Client: The target is the bacterial flagellar motor switch protein FliG C-terminal domain-containing protein: MGSLDKTTESMILSSIDGIDPDVANEIRKLRFKFEDVQKIDDEGIRLILREVSSEDLLVALKTASDELKIKIFTNMSDRIANMLQEDLKLLGPTKISAVEKAQQKIVSICRHLEENGTIMIGQGEALV

The starting minibinder is: SEAHRERLEYLLNELDFNERRFKKYSKEFIEMLKNGGEEDPEDLMEIGRQVLGIAALMGAARENIAEAMEEAAEEEAAEKKAKKQ

In silico complex, binder last:
């Protein structure tokens, strides 16, 4: 029962996509998680970064994967990225709930920008 | 109480961290202004945004510290009042 894996989940979403692709895309947006931010194109990342507060970004990155950090930092100037990286090294112990809250705020910004057509989240499905 | 002490320590560390960040970004902003037209204007704007954002974090942290101190004082007063009865 709790062993529903990615393969089964993908088959269910593909079935829904075949019936109503708008519904399938809405489900994919609801499942959008903080680590999925790395899948957004560079222009979308830069637009997200303009909306994110300095507190939320720094705290959210505390537990971020190296891949996500690289995606974010390459969309900043070297000067800004270096200063933020230094901040991350010096950031002390942070509650997991605070990290999750900051990450959720960034996810909410992504969804808002997608809703108004500024960025695209649900793209990139292969047409085969 | 110990819970209040732990919360105040966390908030004070957060304020100290952001005060150090404020000094760093403010120094960078001032140096970029001295360099004038040779600096990337997008970097200058972003550094300015960071200065303003960190200042807001410091203000919020000071308000949270004041609240935590008030709550600790209210708990202590209530405990003293209960013991006298």
């Amino acid at each position: 029962m709790g062993s529903l894996d990615k393969t089964t989940e993908s088959m269910i979403l593909s079935s829904i996509d075949g019936i109503d692709p708008d519904v399938a895309n809405e489900i994919r947006k609801l499942r959008f998680k903080f680590e999925d931010v790395q899948k957004i194109d560079d222009e979308g990342i830069r637009l997200i970064l303009r909306e994110v507060s300095s507190e939320d970004l720094l705290v959210a990155l505390k537990t971020a994967s190296d891949e996500l950090k690289i995606k974010i930092f390459t969309n900043m100037s070297d000067r800004i990225a270096n200063m933020l990286q230094e901040d991350l090294k010096l950031l002390g112990p942070t509650k997991i709930s605070a990290v999750e809250k900051a990450q959720q705020k960034i996810v909410s910004i992504c969804r808002h920008l997608e809703e108004n057509g500024t960025i695209m989240i649900g793209q990139g499905e292969a047409l085969v | 109480s110990e819970a209040h002490r732990e919360r105040l320590e966390y908030l004070l560390n957060e304020l100290d961290f952001n005060e150090r960040r404020f000094k760093k970004y403010s120094k960078e902003f001032i140096e970029m202004l001295k360099n004038g037209g040779e600096e990337d204007p997008e970097d200058l704007m972003e550094i300015g945004r960071q200065v303003l954002g960190i200042a807001a974090l410091m203000g919020a942290a000071r308000e949270n510290i004041a609240e935590a101190m008030e709550e600790a004082a209210e708990e202590e007063a209530a405990e003293k009042k209960a013991k006298k009865q």

Consultant: Each verdict on binding rests on a predicted interface, so structures and outcomes alike are computed, not measured.

Client: The first trial is G53Q, in the binder's second helix. What happens?

Consultant: It is predicted to impair binding. Glycine has no steady contact with the target, and glutamine only grazes the target's S53 and S54, which doesn't explain the decline. The starting design remains the incumbent, our best so far.

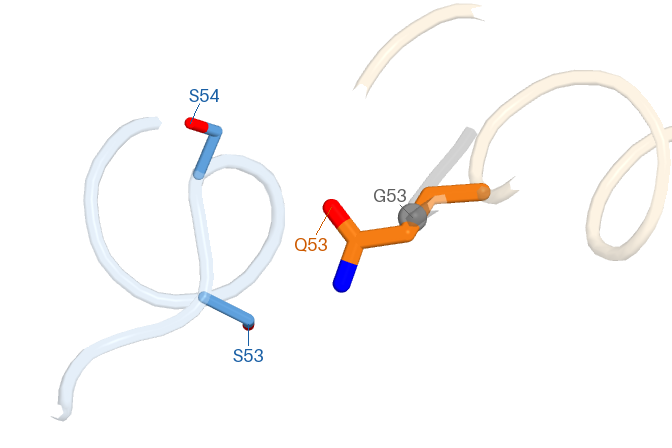
G53Q beside the target's S53 and S54, with the old side chain gray, the new one orange and target residues blue. Each close-up shows one of several predicted models, with close polar atoms joined by dashes; the text counts only contacts that most of the models share.

Client: What about F17W, in the first helix?

Consultant: That is predicted to improve binding. Phenylalanine rests against the target's L58, D87, L90 and L91, a largely hydrophobic patch. Tryptophan keeps those contacts, and its ring NH can donate a hydrogen bond, here to the backbone of D87. The binder's R21 also gains a hydrogen bond to the target's S54. A larger ring with a polar edge seems to suit this spot, and W17 joins the incumbent.

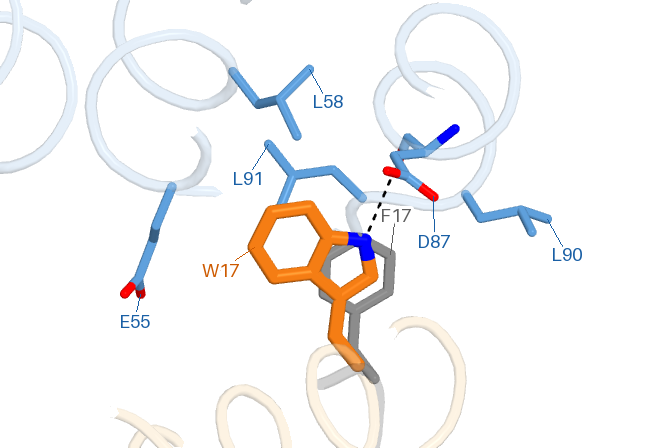
F17W with the target's E55, L58, D87, L90 and L91.

Client: How does the incumbent fare with K24R, in the first helix, together with G53Q?

Consultant: This variant is more likely to bind, by the model. Like lysine, R24 hydrogen-bonds to the backbone of the target's M83 and forms a salt bridge with D87. It lies against E86 instead of M83, without lysine's salt bridge to E86. Q53 brushes the target's S53 and E55, and the binder's R21 loses its bond to S54. These contacts don't explain the gain, and neither substitution can claim it alone, particularly as G53Q fared worse in the starting design. Both are carried forward.

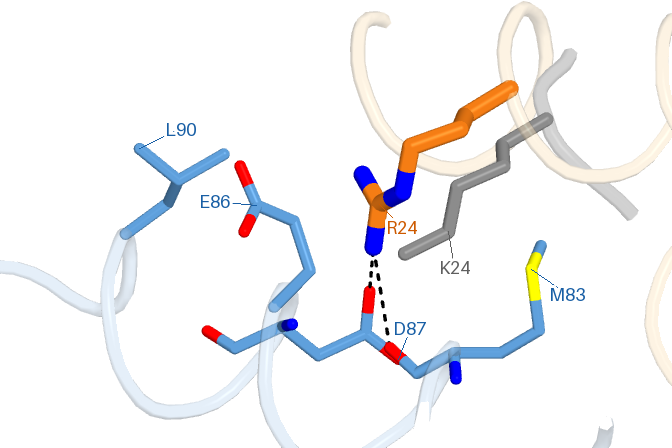
K24R with the target's M83, E86, D87 and L90.

Client: And R24E?

Consultant: The model makes it far less likely to bind, and finds no reliable pose. Arginine pairs with the target's D87 and sits against E86. Glutamate would bring a negative charge to those acidic residues, so repulsion probably replaces attraction. R24 stays.

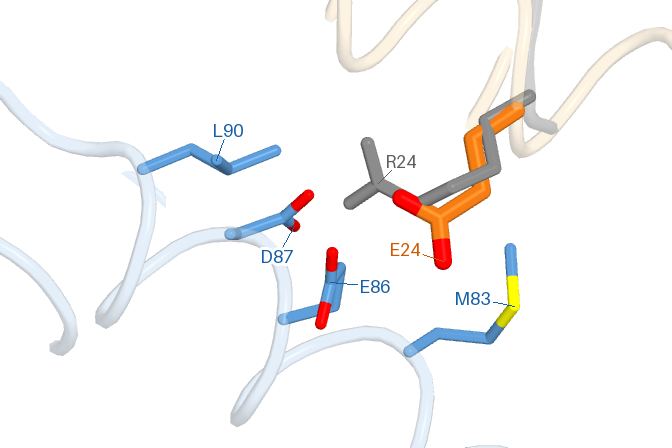
R24E laid onto the incumbent's pose, with the target's M83, E86, D87 and L90.

Client: What does R21L do, about a turn back along that helix?

Consultant: It is predicted to diminish binding sharply, leaving the binder's placement uncertain. In the incumbent, R21 forms salt bridges with the target's E55 and D87 and leans on D87. Leucine offers bulk but no charge, which likely leaves those carboxylates short of a partner. It is dropped.

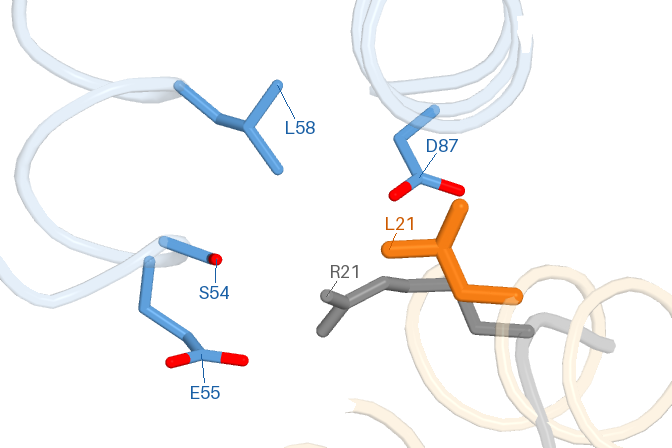
R21L laid onto the incumbent's pose, with the target's S54, E55, L58 and D87.

Client: And R21A at the same position?

Consultant: Again, binding is predicted to be severely impaired, with no dependable pose. Alanine cannot make arginine's salt bridges either. Since a small side chain suffers as well as a bulky one, the likelier cause is the missing charge and reach rather than crowding by leucine. R21 stays.

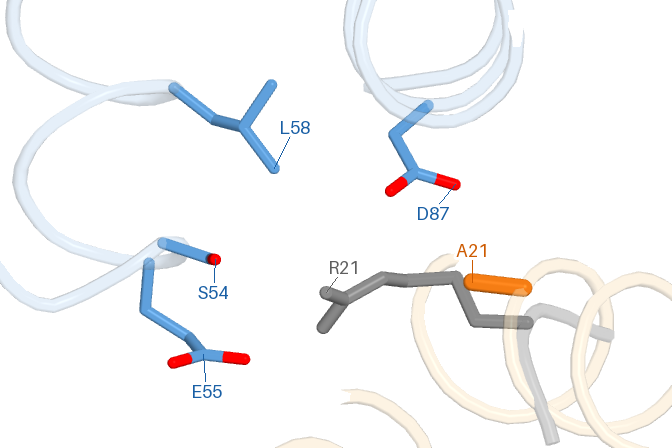
R21A laid onto the incumbent's pose, with the target's S54, E55, L58 and D87.

Client: The next trial combines M32Y in the first helix with D43K in the second. What comes of it?

Consultant: The pair is predicted to diminish binding greatly, and the model cannot place the binder with confidence. M32 and D43 both touch the target's R79, and D43 hydrogen-bonds to its S77. Lysine might repel R79, or the rigid tyrosine might fit poorly where methionine can flex. This trial can't separate those effects, and neither substitution is kept.

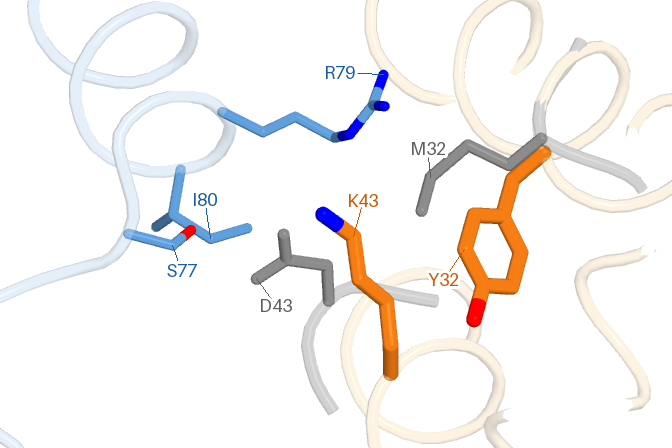
M32Y and D43K laid onto the incumbent's pose, with the target's S77, R79 and I80.

Client: How about I47K, in the second helix?

Consultant: By the model, that design is much less likely to bind, and no trustworthy pose emerges. I47 makes a hydrophobic contact with the target's I80. Lysine would put a charge against that nonpolar surface, near the target's positive R79, which is plausibly costly. The incumbent keeps isoleucine.

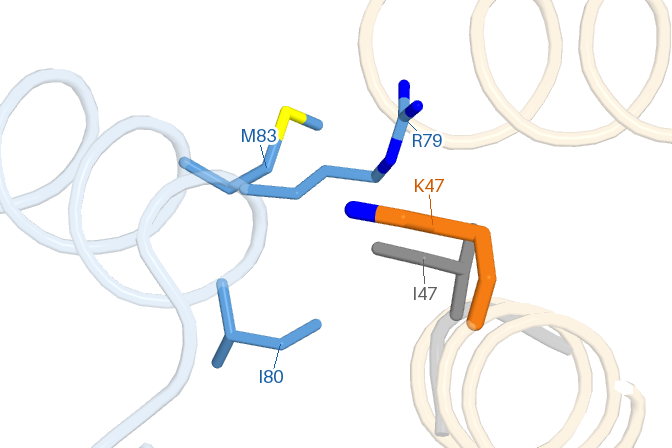
I47K laid onto the incumbent's pose, with the target's R79, I80 and M83.

Client: What is the verdict on E14M, in the first helix?

Consultant: It is predicted to boost binding. Glutamate makes no lasting contact, whereas methionine settles against the target's E55 and L91. That probably extends the hydrophobic contact around the binder's W17 while removing a negative charge near E55. Elsewhere, the binder's Y10 now meets the target's A98, and its N18 and R21 gain hydrogen bonds to E55 and S54 respectively, though its E28 no longer lies against R79. M14 enters the incumbent.

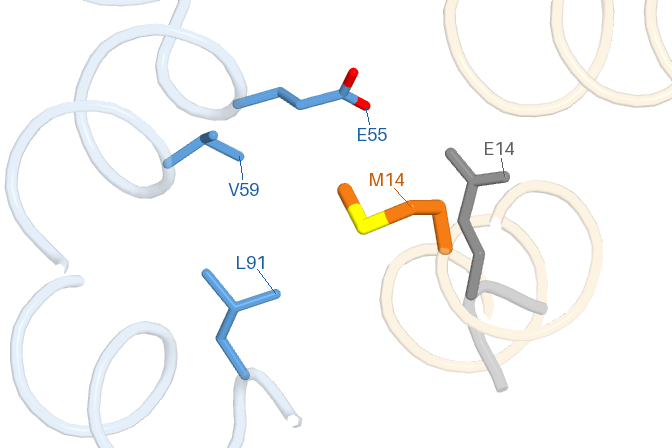
E14M with the target's E55, V59 and L91.

Client: And Q53E?

Consultant: Predicted binding is essentially unchanged. In the present incumbent, Q53 sits against the target's S53 and hydrogen-bonds to both the backbone and side chain of S54. Glutamate has a similar shape, can also accept hydrogen bonds, and makes the same contacts, so the charge seems to matter little. Q53 stays.

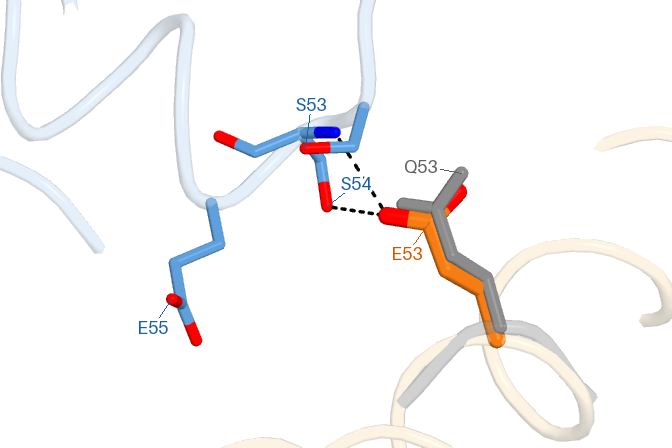
Q53E with the target's S53, S54 and E55.

Client: What happens with D43S?

Consultant: It is predicted to impair binding. Serine preserves the hydrogen bond to the target's S77 and still touches R79, but cannot form the salt bridge that D43 has with R79 in this incumbent. The binder's E39, in the loop, loses its salt bridge to R79 too. That suggests negative charge matters here, and D43 is retained.

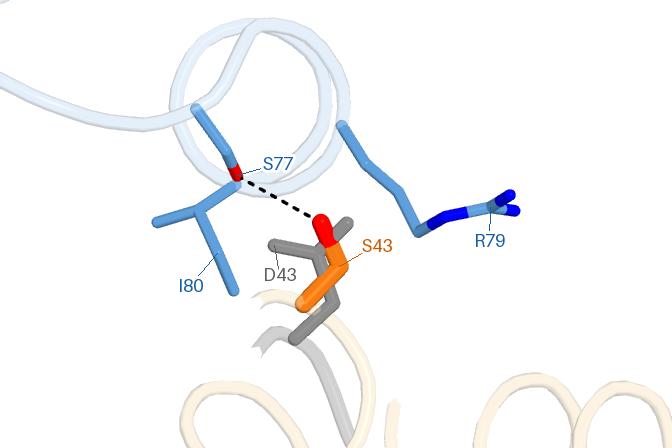
D43S with the target's S77, R79 and I80.

Client: How does W17K turn out?

Consultant: A steep drop in binding is predicted, with no convincing pose. Tryptophan covers the target's L58, L90 and L91, and both touches D87 and bonds to its backbone. Despite the acidic residues nearby, a slender, charged lysine is presumably a poor replacement for a broad ring on those leucines. W17 stays.

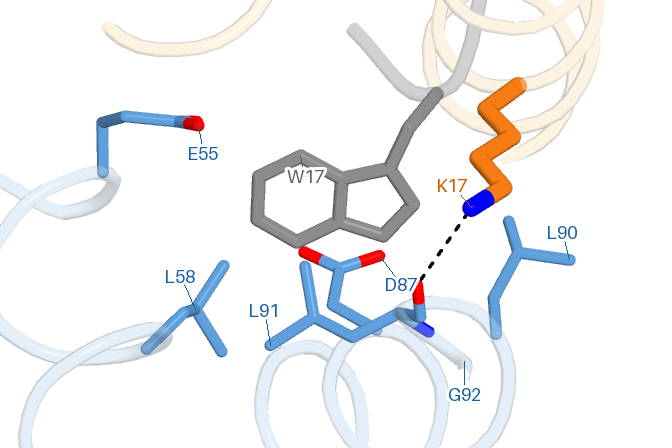
W17K with the target's E55, L58, D87, L90, L91 and G92.

Client: And W17R combined with R62N, in the second helix?

Consultant: That variant is far less likely to bind, by the model. R17 forms a salt bridge with the target's E55 and still touches L91, but gives up tryptophan's contacts with L58, D87 and L90. The binder's R21 now reaches L58, while its M14 loses L91. Position 62 has no steady target contact before or after. Lost hydrophobic contact is the likely cause, consistent with W17K, although R62N may contribute. Neither is adopted.

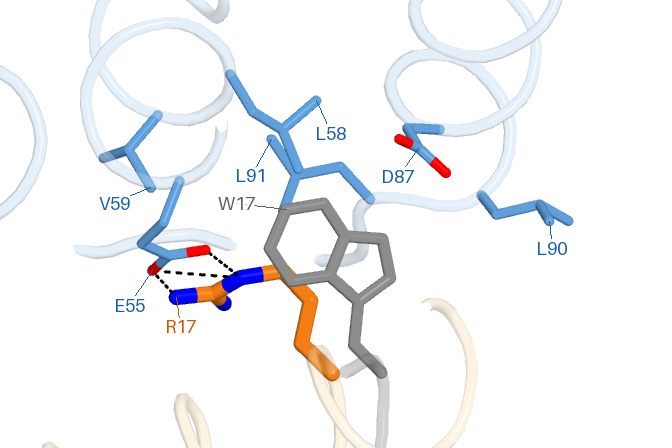
W17R with the target's E55, L58, V59, D87, L90 and L91.

Client: What about Q50W, also in the second helix?

Consultant: The substitution is predicted to diminish binding. Glutamine hydrogen-bonds to the target's S54, and tryptophan trades that bond for contact with S54, I80 and L84. The binder's E28 regains close contact with the target's R79, while its D43 loses it. The added hydrophobic surface apparently doesn't repay the lost bond or that shift, so Q50 remains.

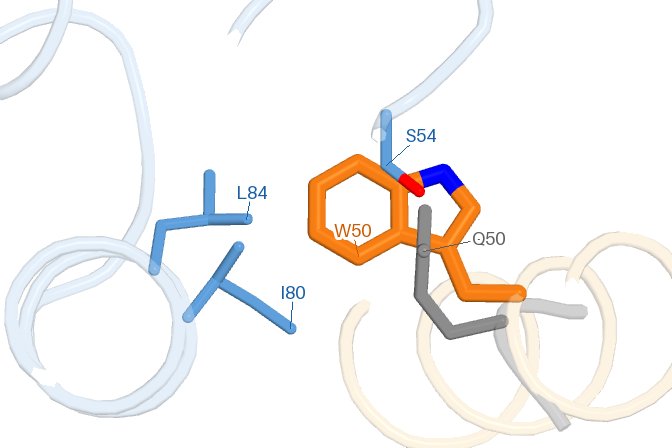
Q50W with the target's S54, I80 and L84.

Client: What does R24K do?

Consultant: The model finds it about as likely to bind as the incumbent. Lysine keeps the hydrogen bond to the backbone of the target's M83 and the salt bridge with D87. It rests on M83 instead of E86 and forms a salt bridge with E86. Taken with R24E, this suggests that positive charge matters more than which residue supplies it. R24 stays.

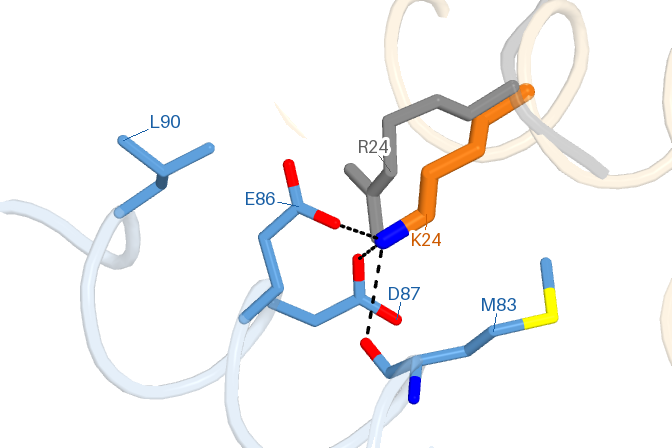
R24K with the target's M83, E86, D87 and L90.

Client: And E28M, in the first helix, together with Q53E?

Consultant: They are predicted to leave binding much as it is. E28 forms a salt bridge with the target's R79 and touches M83, whereas methionine lies along both without the charge pairing. The binder's D43 also loses its salt bridge to R79, and E53 repeats glutamine's contacts. Since Q53E alone is neutral, E28M looks tolerated, perhaps because nonpolar contact offsets the lost salt bridges. The incumbent stands.

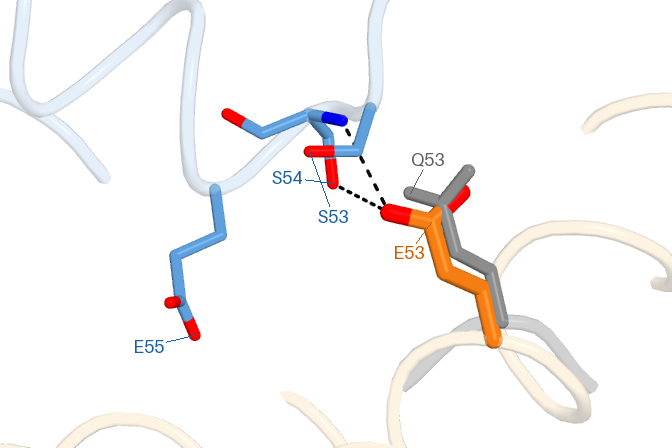
Q53E with the target's S53, S54 and E55.

Client: Which design comes out best overall?

Consultant: The one carrying E14M, F17W, K24R and G53Q. By the model, it is far more likely to bind than the starting design, and its interface is predicted with confidence. Its sequence is: SEAHRERLEYLLNMLDWNERRFKRYSKEFIEMLKNGGEEDPEDLMEIGRQVLQIAALMGAARENIAEAMEEAAEEEAAEKKAKKQ

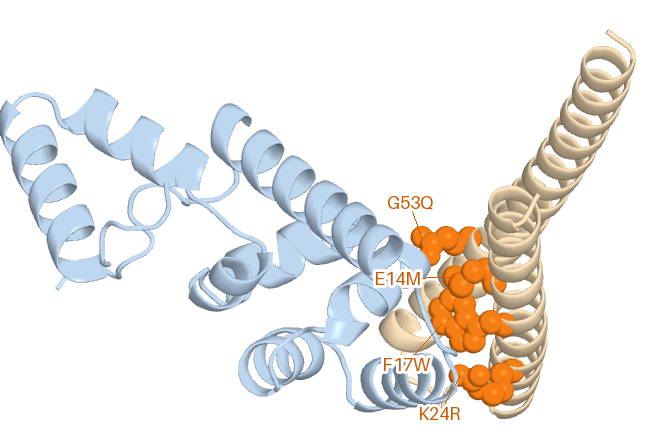
The whole final complex, with the target pale blue, the binder pale orange and the side chains that differ from the start as orange spheres.

Client: So what does this target want from a binder?

Consultant: On the binder's first helix, the predictions favor a large aromatic at 17, with tryptophan the best of those tried, to cover the target's L58, L90 and L91, and methionine at 14 to extend that contact. They favor positive charge toward the target's acidic E55, E86 and D87: arginine at 21, and arginine or lysine at 24.

On the second helix, they favor aspartate at 43 facing the target's R79, hydrophobic isoleucine at 47 against I80, and glutamine at 50 to hydrogen-bond with S54. The binder's position 53 accepts glutamine or glutamate, and 28 appears to accept glutamate or methionine.

They argue against a positive charge at 17 or 47, a negative one at 24, a nonpolar residue at 21, losing the acid at 43, and tryptophan at 50, where touching more of the target still lowers predicted binding.